# Reshaping a nanobody interface on an ABC transporter substrate-binding protein

Target sequence: MACLRRGLGCWVLILALSWAGPSPLLAGGPLQLVRDTIDQLTNILQIPLSPDGSRTPQRSVLLHRALELGFDFSGMARMSLGSHWERLAARQNEFVPVFTAFAERAYLVKIESLKDMKVVYLRERVDRRMAQVDTRVEPPVGEYIPVNYRLHLVGGEWKIYDVLIGNVSVVENYRAQFQRVLRYASFDNLLKRLQENLPERES

Starting nanobody (VHH): QVQLQESGGGLVQAGGSLRLSCAVSGISVSATIGYWYRQAPGKQRELVAIIVNQKLKDYADSAKGRFTISRDNTKNTVYLQMDNLKPEDTAVYYCNAQQKNTHYWGQGTQVTVSS

Predicted complex (target, then binder):
């Protein structure tokens, strides 16, 4: 509460405000980041297909960029490898792009399967540099699906680092799968599986 | 009723610049995807640029580095800044606004680039 008009407190505030750098007082919090991300993806998915069913090349580029604006895929990759992340060393740069392509495709398949459903924003919880946004997806008929987002600050901006679909953490599920592969197979084998065994498109 | 009105076309020498405007009424451009298309005589209409928002834009290869799409939500207007114009940029330019599955078209504005 009280701004101390004493020299020390006022000096700290003045120094923070005298910086020409980006302001930490960004418009919108974690809930707005999630809403913007979902709205952008939903809008881009409605870009028309050609009569032969081919997609406009710009659609794919825009989907990728919208995902990168909303998600911290680099952080998700690190968390999905858990303790194995440190052992990769220089090969971290090889893993991150492969994981990112895999995760983006998996998420886009899921989002497209839910595109006709209403998203209800339930609550936002912020704890310092971490946040959670709870939503539910309401199909026209059937059970509601909880879809919750975990976020953290990256460079002063909120970014999604995990999605819980039906209370199942995507990152924790990947971690369990990757640990299982790395117990009995090489890192090269894991990379090959991610490149070849992409998630099936939901119907 | 939704209406789109292009303006800013005309005749310009190669190497010059033009700024096209697409004034939109009846819907908010902030809730739409904005497009610029062009059609040269005897050719198929082609996409020039797309804007979802200020951070999400893309261009046809022929426009990259020379054209910039933007919008002003306060004026409800979508723009196409065209720099370093070439004779092959000569065409009728159309704006399009997409709200969900509905596309609204302007009537077009002629751009002619002389050598």
């Amino acid at each position: 509460m009280a701004c101390l008009r004493r020299g020390l407190g006022c000096w700290v505030l003045i120094l923070a405000l005298s910086w020409a750098g980006p302001s930490p007082l960004l418009a919108g919090g974690p809930l707005q980041l999630v809403r913007d991300t979902i709205d952008q993806l939903t809008n881009i998915l409605q870009i028309p297909l050609s009569p032969d069913g081919s997609r406009t090349p710009q659609r794919s580029v825009l989907l990728h960029r919208a995902l990168e604006l909303g998600f911290d895929f680099s952080g998700m990759a690190r968390m999905s490898l858990g303790s194995h992340w440190e052992r990769l060393a220089a090969r971290q740069n090889e893993f991150v792009p492969v994981f990112t392509a895999f995760a983006e495709r998996a998420y886009l398949v899921k989002i497209e399967s839910l595109k006709d459903m209403k998203v209800v924003y339930l609550r936002e919880r912020v704890d310092r540099r971490m946040a959670q946004v709870d939503t539910r997806v309401e199909p026209p008929v059937g059970e509601y699906i909880p879809v919750n987002y975990r976020l953290h600050l990256v460079g002063g901006e909120w970014k999604i680092y995990d999605v819980l679909i039906g209370n199942v953490s995507v990152v924790e599920n990947y971690r369990a799968q990757f640990q299982r592969v790395l117990r009995y197979a090489s890192f090269d084998n894991l990379l090959k599986r991610l490149q070849e065994n992409l998630p099936e498109r939901e119907s | 009723q939704v209406q789109l009105q292009e303006s800013g076309g005309g005749l310009v020498q190669a190497g010059g610049s033009l700024r096209l405007s697409c004034a939109v009424s009846g819907i908010s451009v902030s809730a739409t995807i904005g497009y610029w298309y062009r059609q040269a005589p005897g050719k198929q209409r082609e996409l020039v640029a797309i804007i979802v928002n200020q951070k999400l834009k893309d261009y046809a290869d022929s426009a990259k580095g020379r054209f910039t799409i933007s919008r002003d939500n306060t004026k409800n207007t979508v723009y196409l800044q065209m720099d370093n114009l070439k004779p092959e940029d000569t065409a009728v330019y159309y704006c399009n606004a997409q709200q969900k599955n509905t596309h609204y078209w302007g009537q077009g504005t002629q751009v002619t680039v002389s050598s």

The target was an ABC transporter substrate-binding protein, or possibly one domain of it, from unclassified Deltaproteobacteria. Residues are numbered sequentially along each chain, not by an antibody scheme. All structures and binding effects described here were predicted by a model, and none is an experimental finding.

The site was mostly helical. One stretch of the target supplied Gln40, Asn43, Ile44 and Gln46, leading into a loop with Ile47 and Pro48. Another supplied Gln58, Val61, Leu62, Arg65, Ala66 and Leu69. The starting nanobody met the first stretch with Ile33 of CDR1 and with Gln98 and His103 of CDR3, while CDR2 spanned both. Each round mutated the working design, meaning the best design up to that point, and was compared with it.

## CDR1 and CDR2 along the helices

Round 1 introduced A31D, and predicted binding was essentially unchanged. Neither alanine nor aspartate at this CDR1 position made a lasting contact with the target, so the new charge presumably had little to interact with. The mutation was not kept.

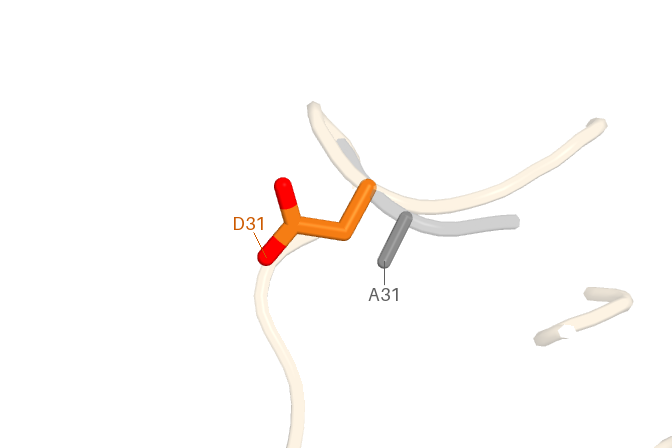
A31D, with no target residue near enough to draw; close-ups show the old side chain in gray, the new one in orange and target residues in blue. Dashes in these pictures mark polar contacts in a single prediction; only those that persist from model to model count as bonds in the text.

Round 2 combined D58S+Y59L+K100Y, which underperformed badly in silico. In CDR2, Asp58 had rested against the target's Gln58, Val61 and Leu62, and the shorter serine no longer reached Val61. Nanobody positions 59 and 100 only grazed the target before and after. Elsewhere, the nanobody's Ile50 gained the target's Ile47, but its Val52 lost Ile44. Thinner hydrophobic packing may have contributed, though no single mutation could be blamed. The starting design stayed in place.

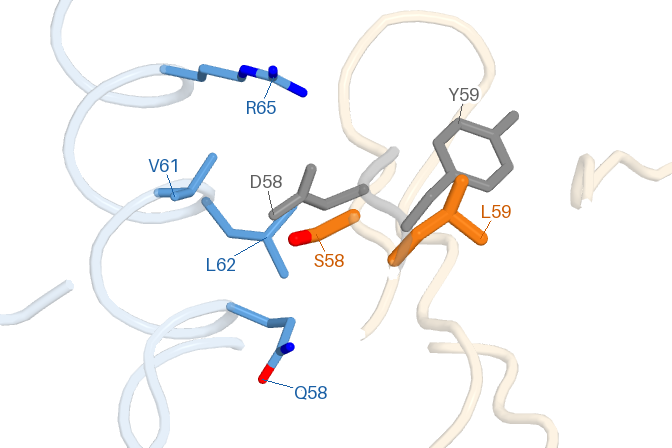
D58S and Y59L beside the target's Gln58, Val61, Leu62 and Arg65.

With I33L in round 3, predicted affinity increased. Both side chains lay against the target's Asn43 and Ile47, so the contacts alone did not explain the gain. Leucine is the same size as isoleucine but branches farther from the backbone, which may have let it fit this patch more comfortably. This variant became the working design.

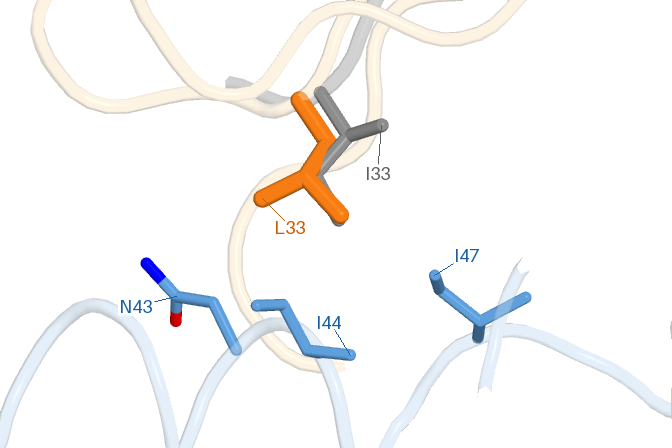
I33L with the target's Asn43, Ile44 and Ile47.

## The rim of the site

Round 4 tested N101Y in CDR3, and the result was about level by the score. Asn101 had only brushed the target's Gln46, whereas tyrosine settled against it and formed a hydrogen bond to the target's Asp116. An exposed hydrogen bond replaces bonds to water, which may be why the added contact brought no clear benefit. The working design kept Asn101.

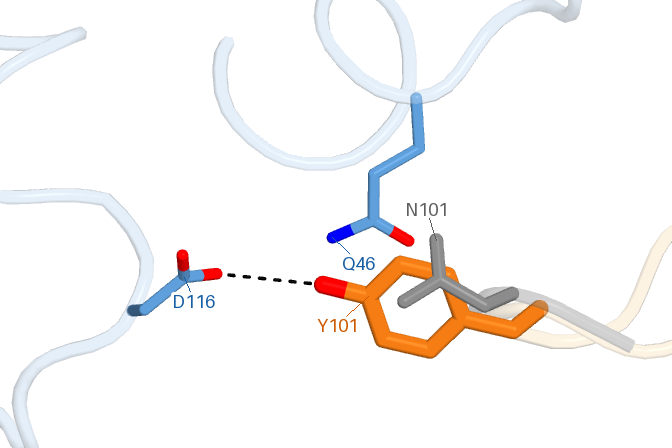
N101Y with the target's Gln46 and Asp116.

K55R, in round 5, left predicted affinity about where it was. Like lysine, arginine laid its side chain against the target's Leu69, and it added a salt bridge to the target's Glu157. The cost of shedding water and immobilizing a flexible side chain may have offset the attraction. The mutation was not carried forward.

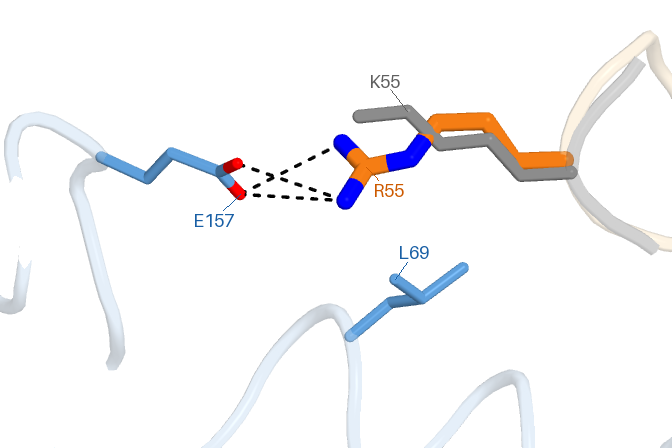
K55R with the target's Leu69 and Glu157.

## The patch around Asn43 and Ile47

Round 6 made L33E, and the nanobody became far less likely to bind, by the model. Leu33 had covered the target's Asn43 and Ile47, but with glutamate no reliable pose emerged. A plausible reason was the cost of burying a carboxylate against isoleucine, which offers it neither a countercharge nor a hydrogen bond. Leu33 was retained.

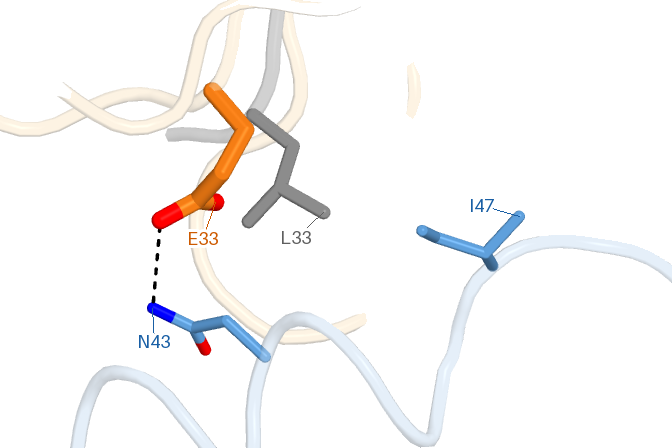
L33E with the target's Asn43 and Ile47.

For S28G+L33I+K55R in round 7, predicted binding was weaker. Nanobody position 28 stayed clear of the target, and Arg55 again touched Leu69 and paired with Glu157. The restored Ile33 held the target's Asn43 but missed Ile47. Since K55R alone had been neutral and leucine had already beaten isoleucine, the reversion was the likeliest cause, although an effect of the flexible glycine could not be excluded. The working design did not change.

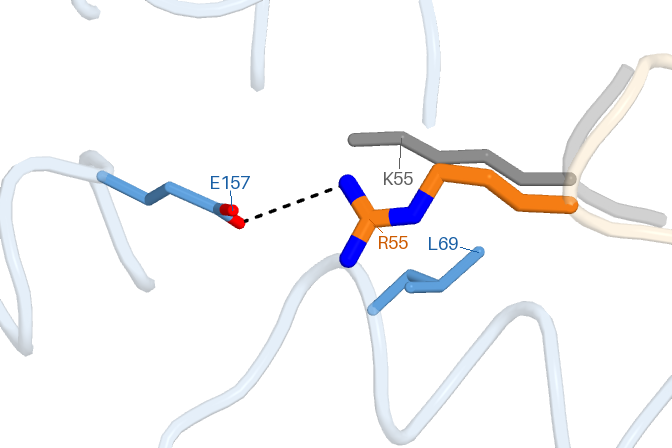
K55R from round 7, with the target's Leu69 and Glu157.

Round 8 brought L33R+Y35F+N53G and was far inferior by the score. Beforehand, Leu33 had met the target's Asn43 and Ile47, Tyr35 had leaned on Pro48, and Asn53 had skimmed Gln40. The model could not place the variant with confidence. Another charge at position 33 was a reasonable suspect after round 6, but the lost tyrosine hydroxyl or a looser CDR2 might also have mattered. All three mutations were discarded.

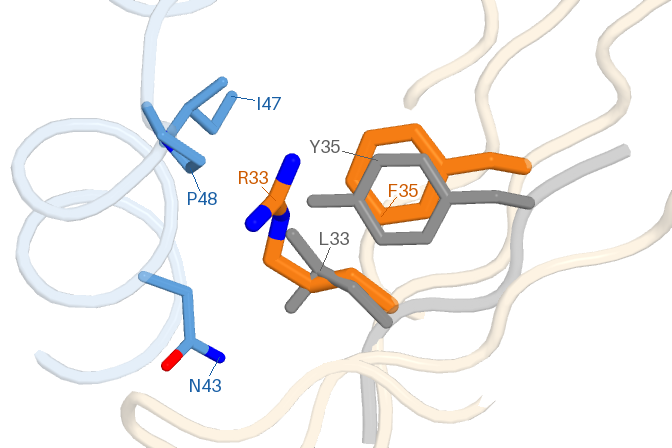
L33R and Y35F with the target's Asn43, Ile47 and Pro48.

## CDR2 and its neighbors across the site

In round 9, I50F+Y59T+Q98L sharply decreased predicted affinity. In the working design, Ile50 had sat among the target's Ile47, Gln58 and Leu62, Tyr59 had a backbone hydrogen bond with that same glutamine, and Gln98 lay loosely near Asn43, Gln46 and Ile47. The variant had no dependable pose. Phenylalanine may have been too bulky between the two target stretches, and leucine lacks glutamine's hydrogen-bonding amide, but these effects were not separated. None was adopted.

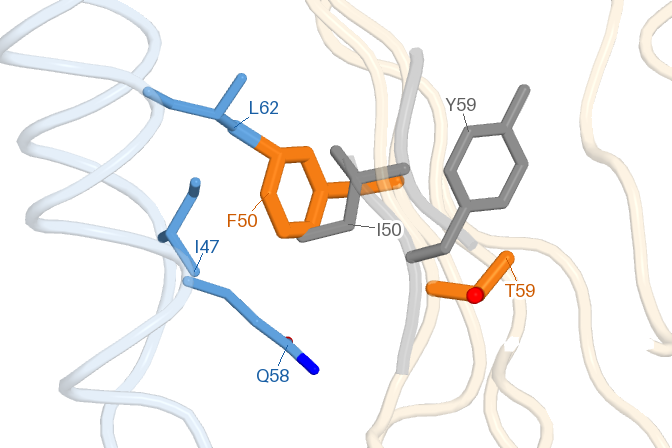
I50F and Y59T with the target's Ile47, Gln58 and Leu62.

L56D followed in round 10, and predicted binding was much weaker. Leu56 had nestled among the target's Gln40, Arg65, Ala66 and Leu69, while the aspartate variant yielded no trustworthy complex. The nearby arginine might seem to invite an acid, but much of its side chain is hydrocarbon. Together with the alanine and leucine, it probably formed a surface that needed nonpolar cover. Leu56 stayed.

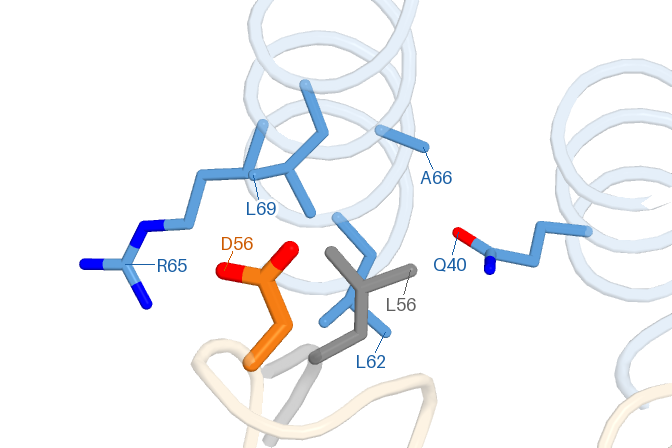
L56D with the target's Gln40, Leu62, Arg65, Ala66 and Leu69.

Round 11 installed L33W+N53Y+K55Y, which underperformed by a wide margin in silico. Large aromatics replaced Leu33 against the target's Asn43 and Ile47, Asn53 at the edge of Gln40, and Lys55 on Leu69. The resulting pose was too uncertain to interpret. Crowding was a possible explanation, though which ring was responsible remained unknown. The working design was left as it was.

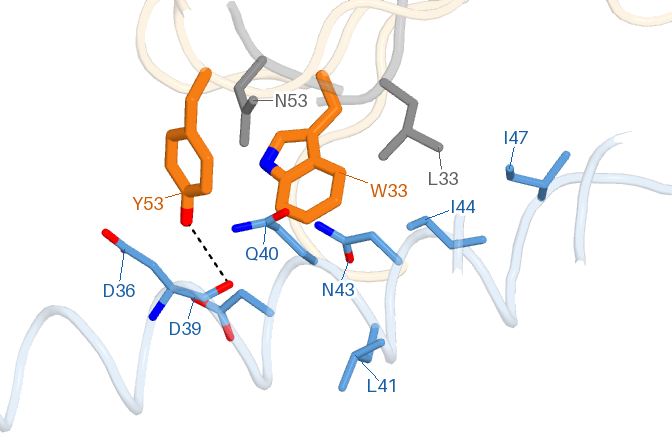
L33W and N53Y beside target residues including Gln40, Asn43, Ile44 and Ile47.

Round 12 joined N53T+K55R+D58Y, and the variant was superior by the score. Thr53 packed against the target's Gln40, which asparagine had hardly reached, and Arg55 kept the Leu69 contact. Tyr58 met the target's Gln58, Val61 and Leu62, as aspartate had, but offered that largely nonpolar surface a ring instead of a charge. The nanobody's Val52 also gained Leu62, while Tyr59 lost its backbone hydrogen bond and His103 left the target's Pro48. Given the earlier neutral result for K55R, Thr53 and Tyr58 were the likelier contributors, though neither was tested alone. All three entered the working design.

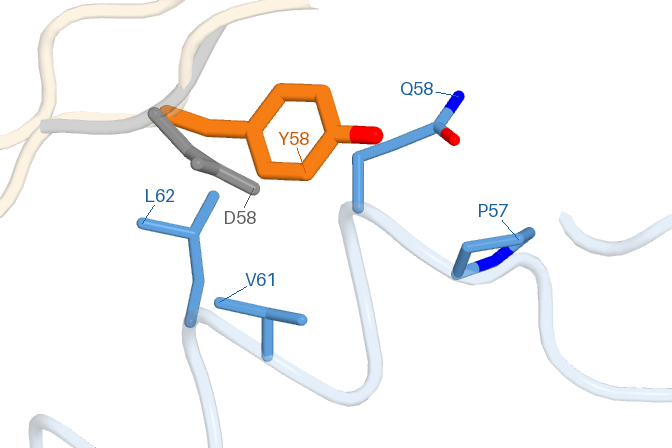
D58Y with the target's Pro57, Gln58, Val61 and Leu62.

With L33R+R55K+L56T in round 13, predicted affinity fell steeply. The nanobody adopted a different pose, in which Arg33 hydrogen-bonded to the target's Asn43 and touched Gln46 instead of Ile47. Lys55 had no stable partner, and Thr56 merely grazed Asn43, away from the Leu69 patch that leucine had covered. Replacing both leucines probably removed the anchors of the original pose, and a new hydrogen bond did not compensate. The round 12 design remained.

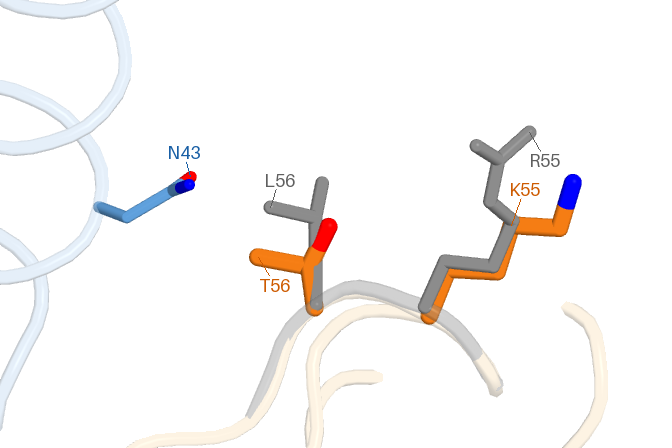
L56T and R55K with the target's Asn43, the old nanobody overlaid on the new pose.

Round 14 tried T53S+Y58H+K100T, making the nanobody much less likely to bind, by the model. Ser53 traded packing on the target's Gln40 for a hydrogen bond, His58 lost Val61, and Thr100 lacked the backbone hydrogen bond that Lys100 had made with Gln46. The nanobody's Ile50 also slipped off the target's Gln58, while its framework residues Tyr37 and Trp105 picked up Pro51. Losing Val61 echoed round 2, suggesting that this contact mattered, although other mutations accompanied it both times. The variant was dropped.

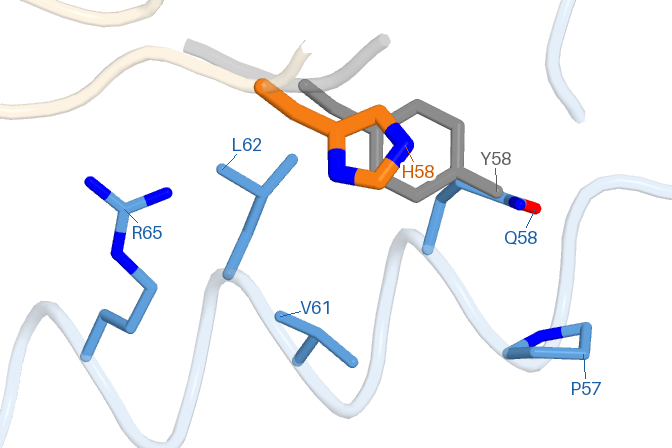
Y58H with the target's Pro57, Gln58, Val61, Leu62 and Arg65.

L33Q+I50F+R55I, in round 15, gave far weaker predicted binding. These mutations altered the side chains facing the target's Asn43 and Ile47, its Gln58 and Leu62, and its Leu69, respectively. No convincing pose was found. A polar residue at position 33 and a ring at position 50 had each appeared in earlier heavy losses, so either or both could have been involved. The working design stood.

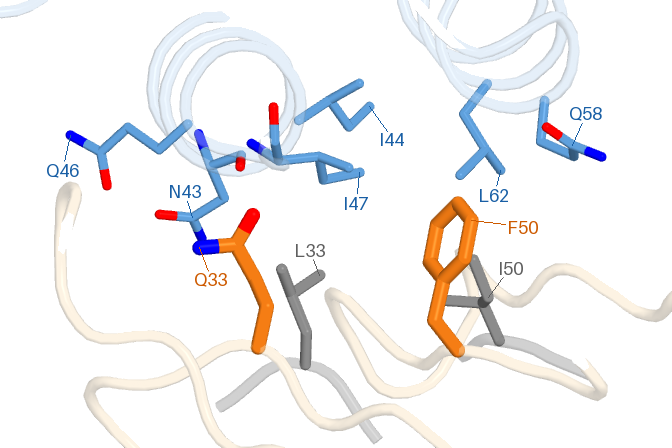
I50F and L33Q with the target's Asn43, Ile44, Gln46, Ile47, Gln58 and Leu62.

## CDR3 and the region around Gln46

Round 16 applied K57I+Q99Y+N101Y, which outperformed the working design in silico. Ile57 only brushed the target's Leu62 and gave up the backbone hydrogen bond between Lys57 and Arg65. Nanobody position 99 made no persistent contact with either side chain. Tyr101, replacing an unengaged asparagine, lay against the target's Gln46 and hydrogen-bonded to Asp116, while the nanobody's His103 returned to Pro48. N101Y had made the same contacts in round 4 without benefit, so the gain may have depended on the accompanying mutations or on the remodeled CDR2. All three were kept.

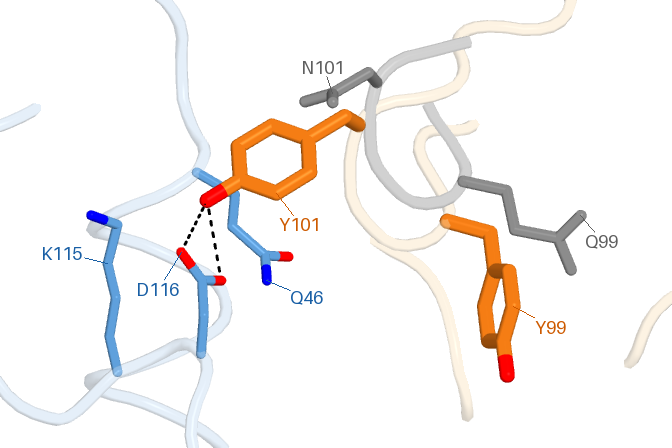
N101Y and Q99Y with the target's Gln46, Lys115 and Asp116.

## What the target wants from a binder

The round 16 design was the best overall, carrying I33L+N53T+K55R+K57I+D58Y+Q99Y+N101Y. Its predicted binding was far stronger than that of the starting nanobody, and its interface was modelled with confidence.

Final nanobody: QVQLQESGGGLVQAGGSLRLSCAVSGISVSATLGYWYRQAPGKQRELVAIIVTQRLIYYADSAKGRFTISRDNTKNTVYLQMDNLKPEDTAVYYCNAQYKYTHYWGQGTQVTVSS

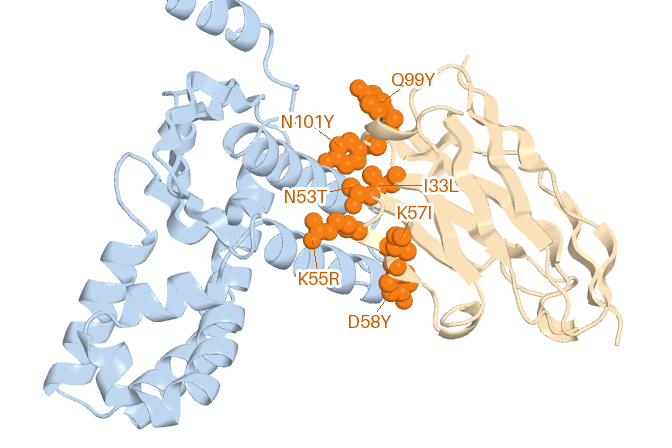
The final complex, with the target in pale blue, the nanobody in pale orange and side chains that differ from the start as orange spheres.

The predictions favored medium-sized aliphatic anchors: Leu33 against the target's Asn43 and Ile47, and Leu56 against Gln40, Arg65, Ala66 and Leu69. Single mutations supported these two positions most directly. Around them, the nanobody's Leu47, Ile50 and Val52 supplied further packing on the target's Ile44, Gln58 and Leu62. Tyr58 over the target's Val61 and Leu62, and Thr53 against Gln40, were favored as part of a combination.

At the rim, the model accepted lysine or arginine at nanobody position 55. In CDR3, the best design used Gln98 to hydrogen-bond with the backbone of the target's Gln46, Tyr101 to reach Gln46 and Asp116, and His103 to cover Pro48. Adding a salt bridge or hydrogen bond at the rim was not enough by itself to raise predicted affinity.

The predictions argued most clearly against acidic side chains at nanobody positions 33 and 56. With less certainty, because the mutations came in groups, they also disfavored arginine, glutamine or tryptophan at 33, phenylalanine at 50, threonine at 56, and serine or histidine at 58. Overall, they favored close nonpolar packing on the target's helices, with polar contacts added around it.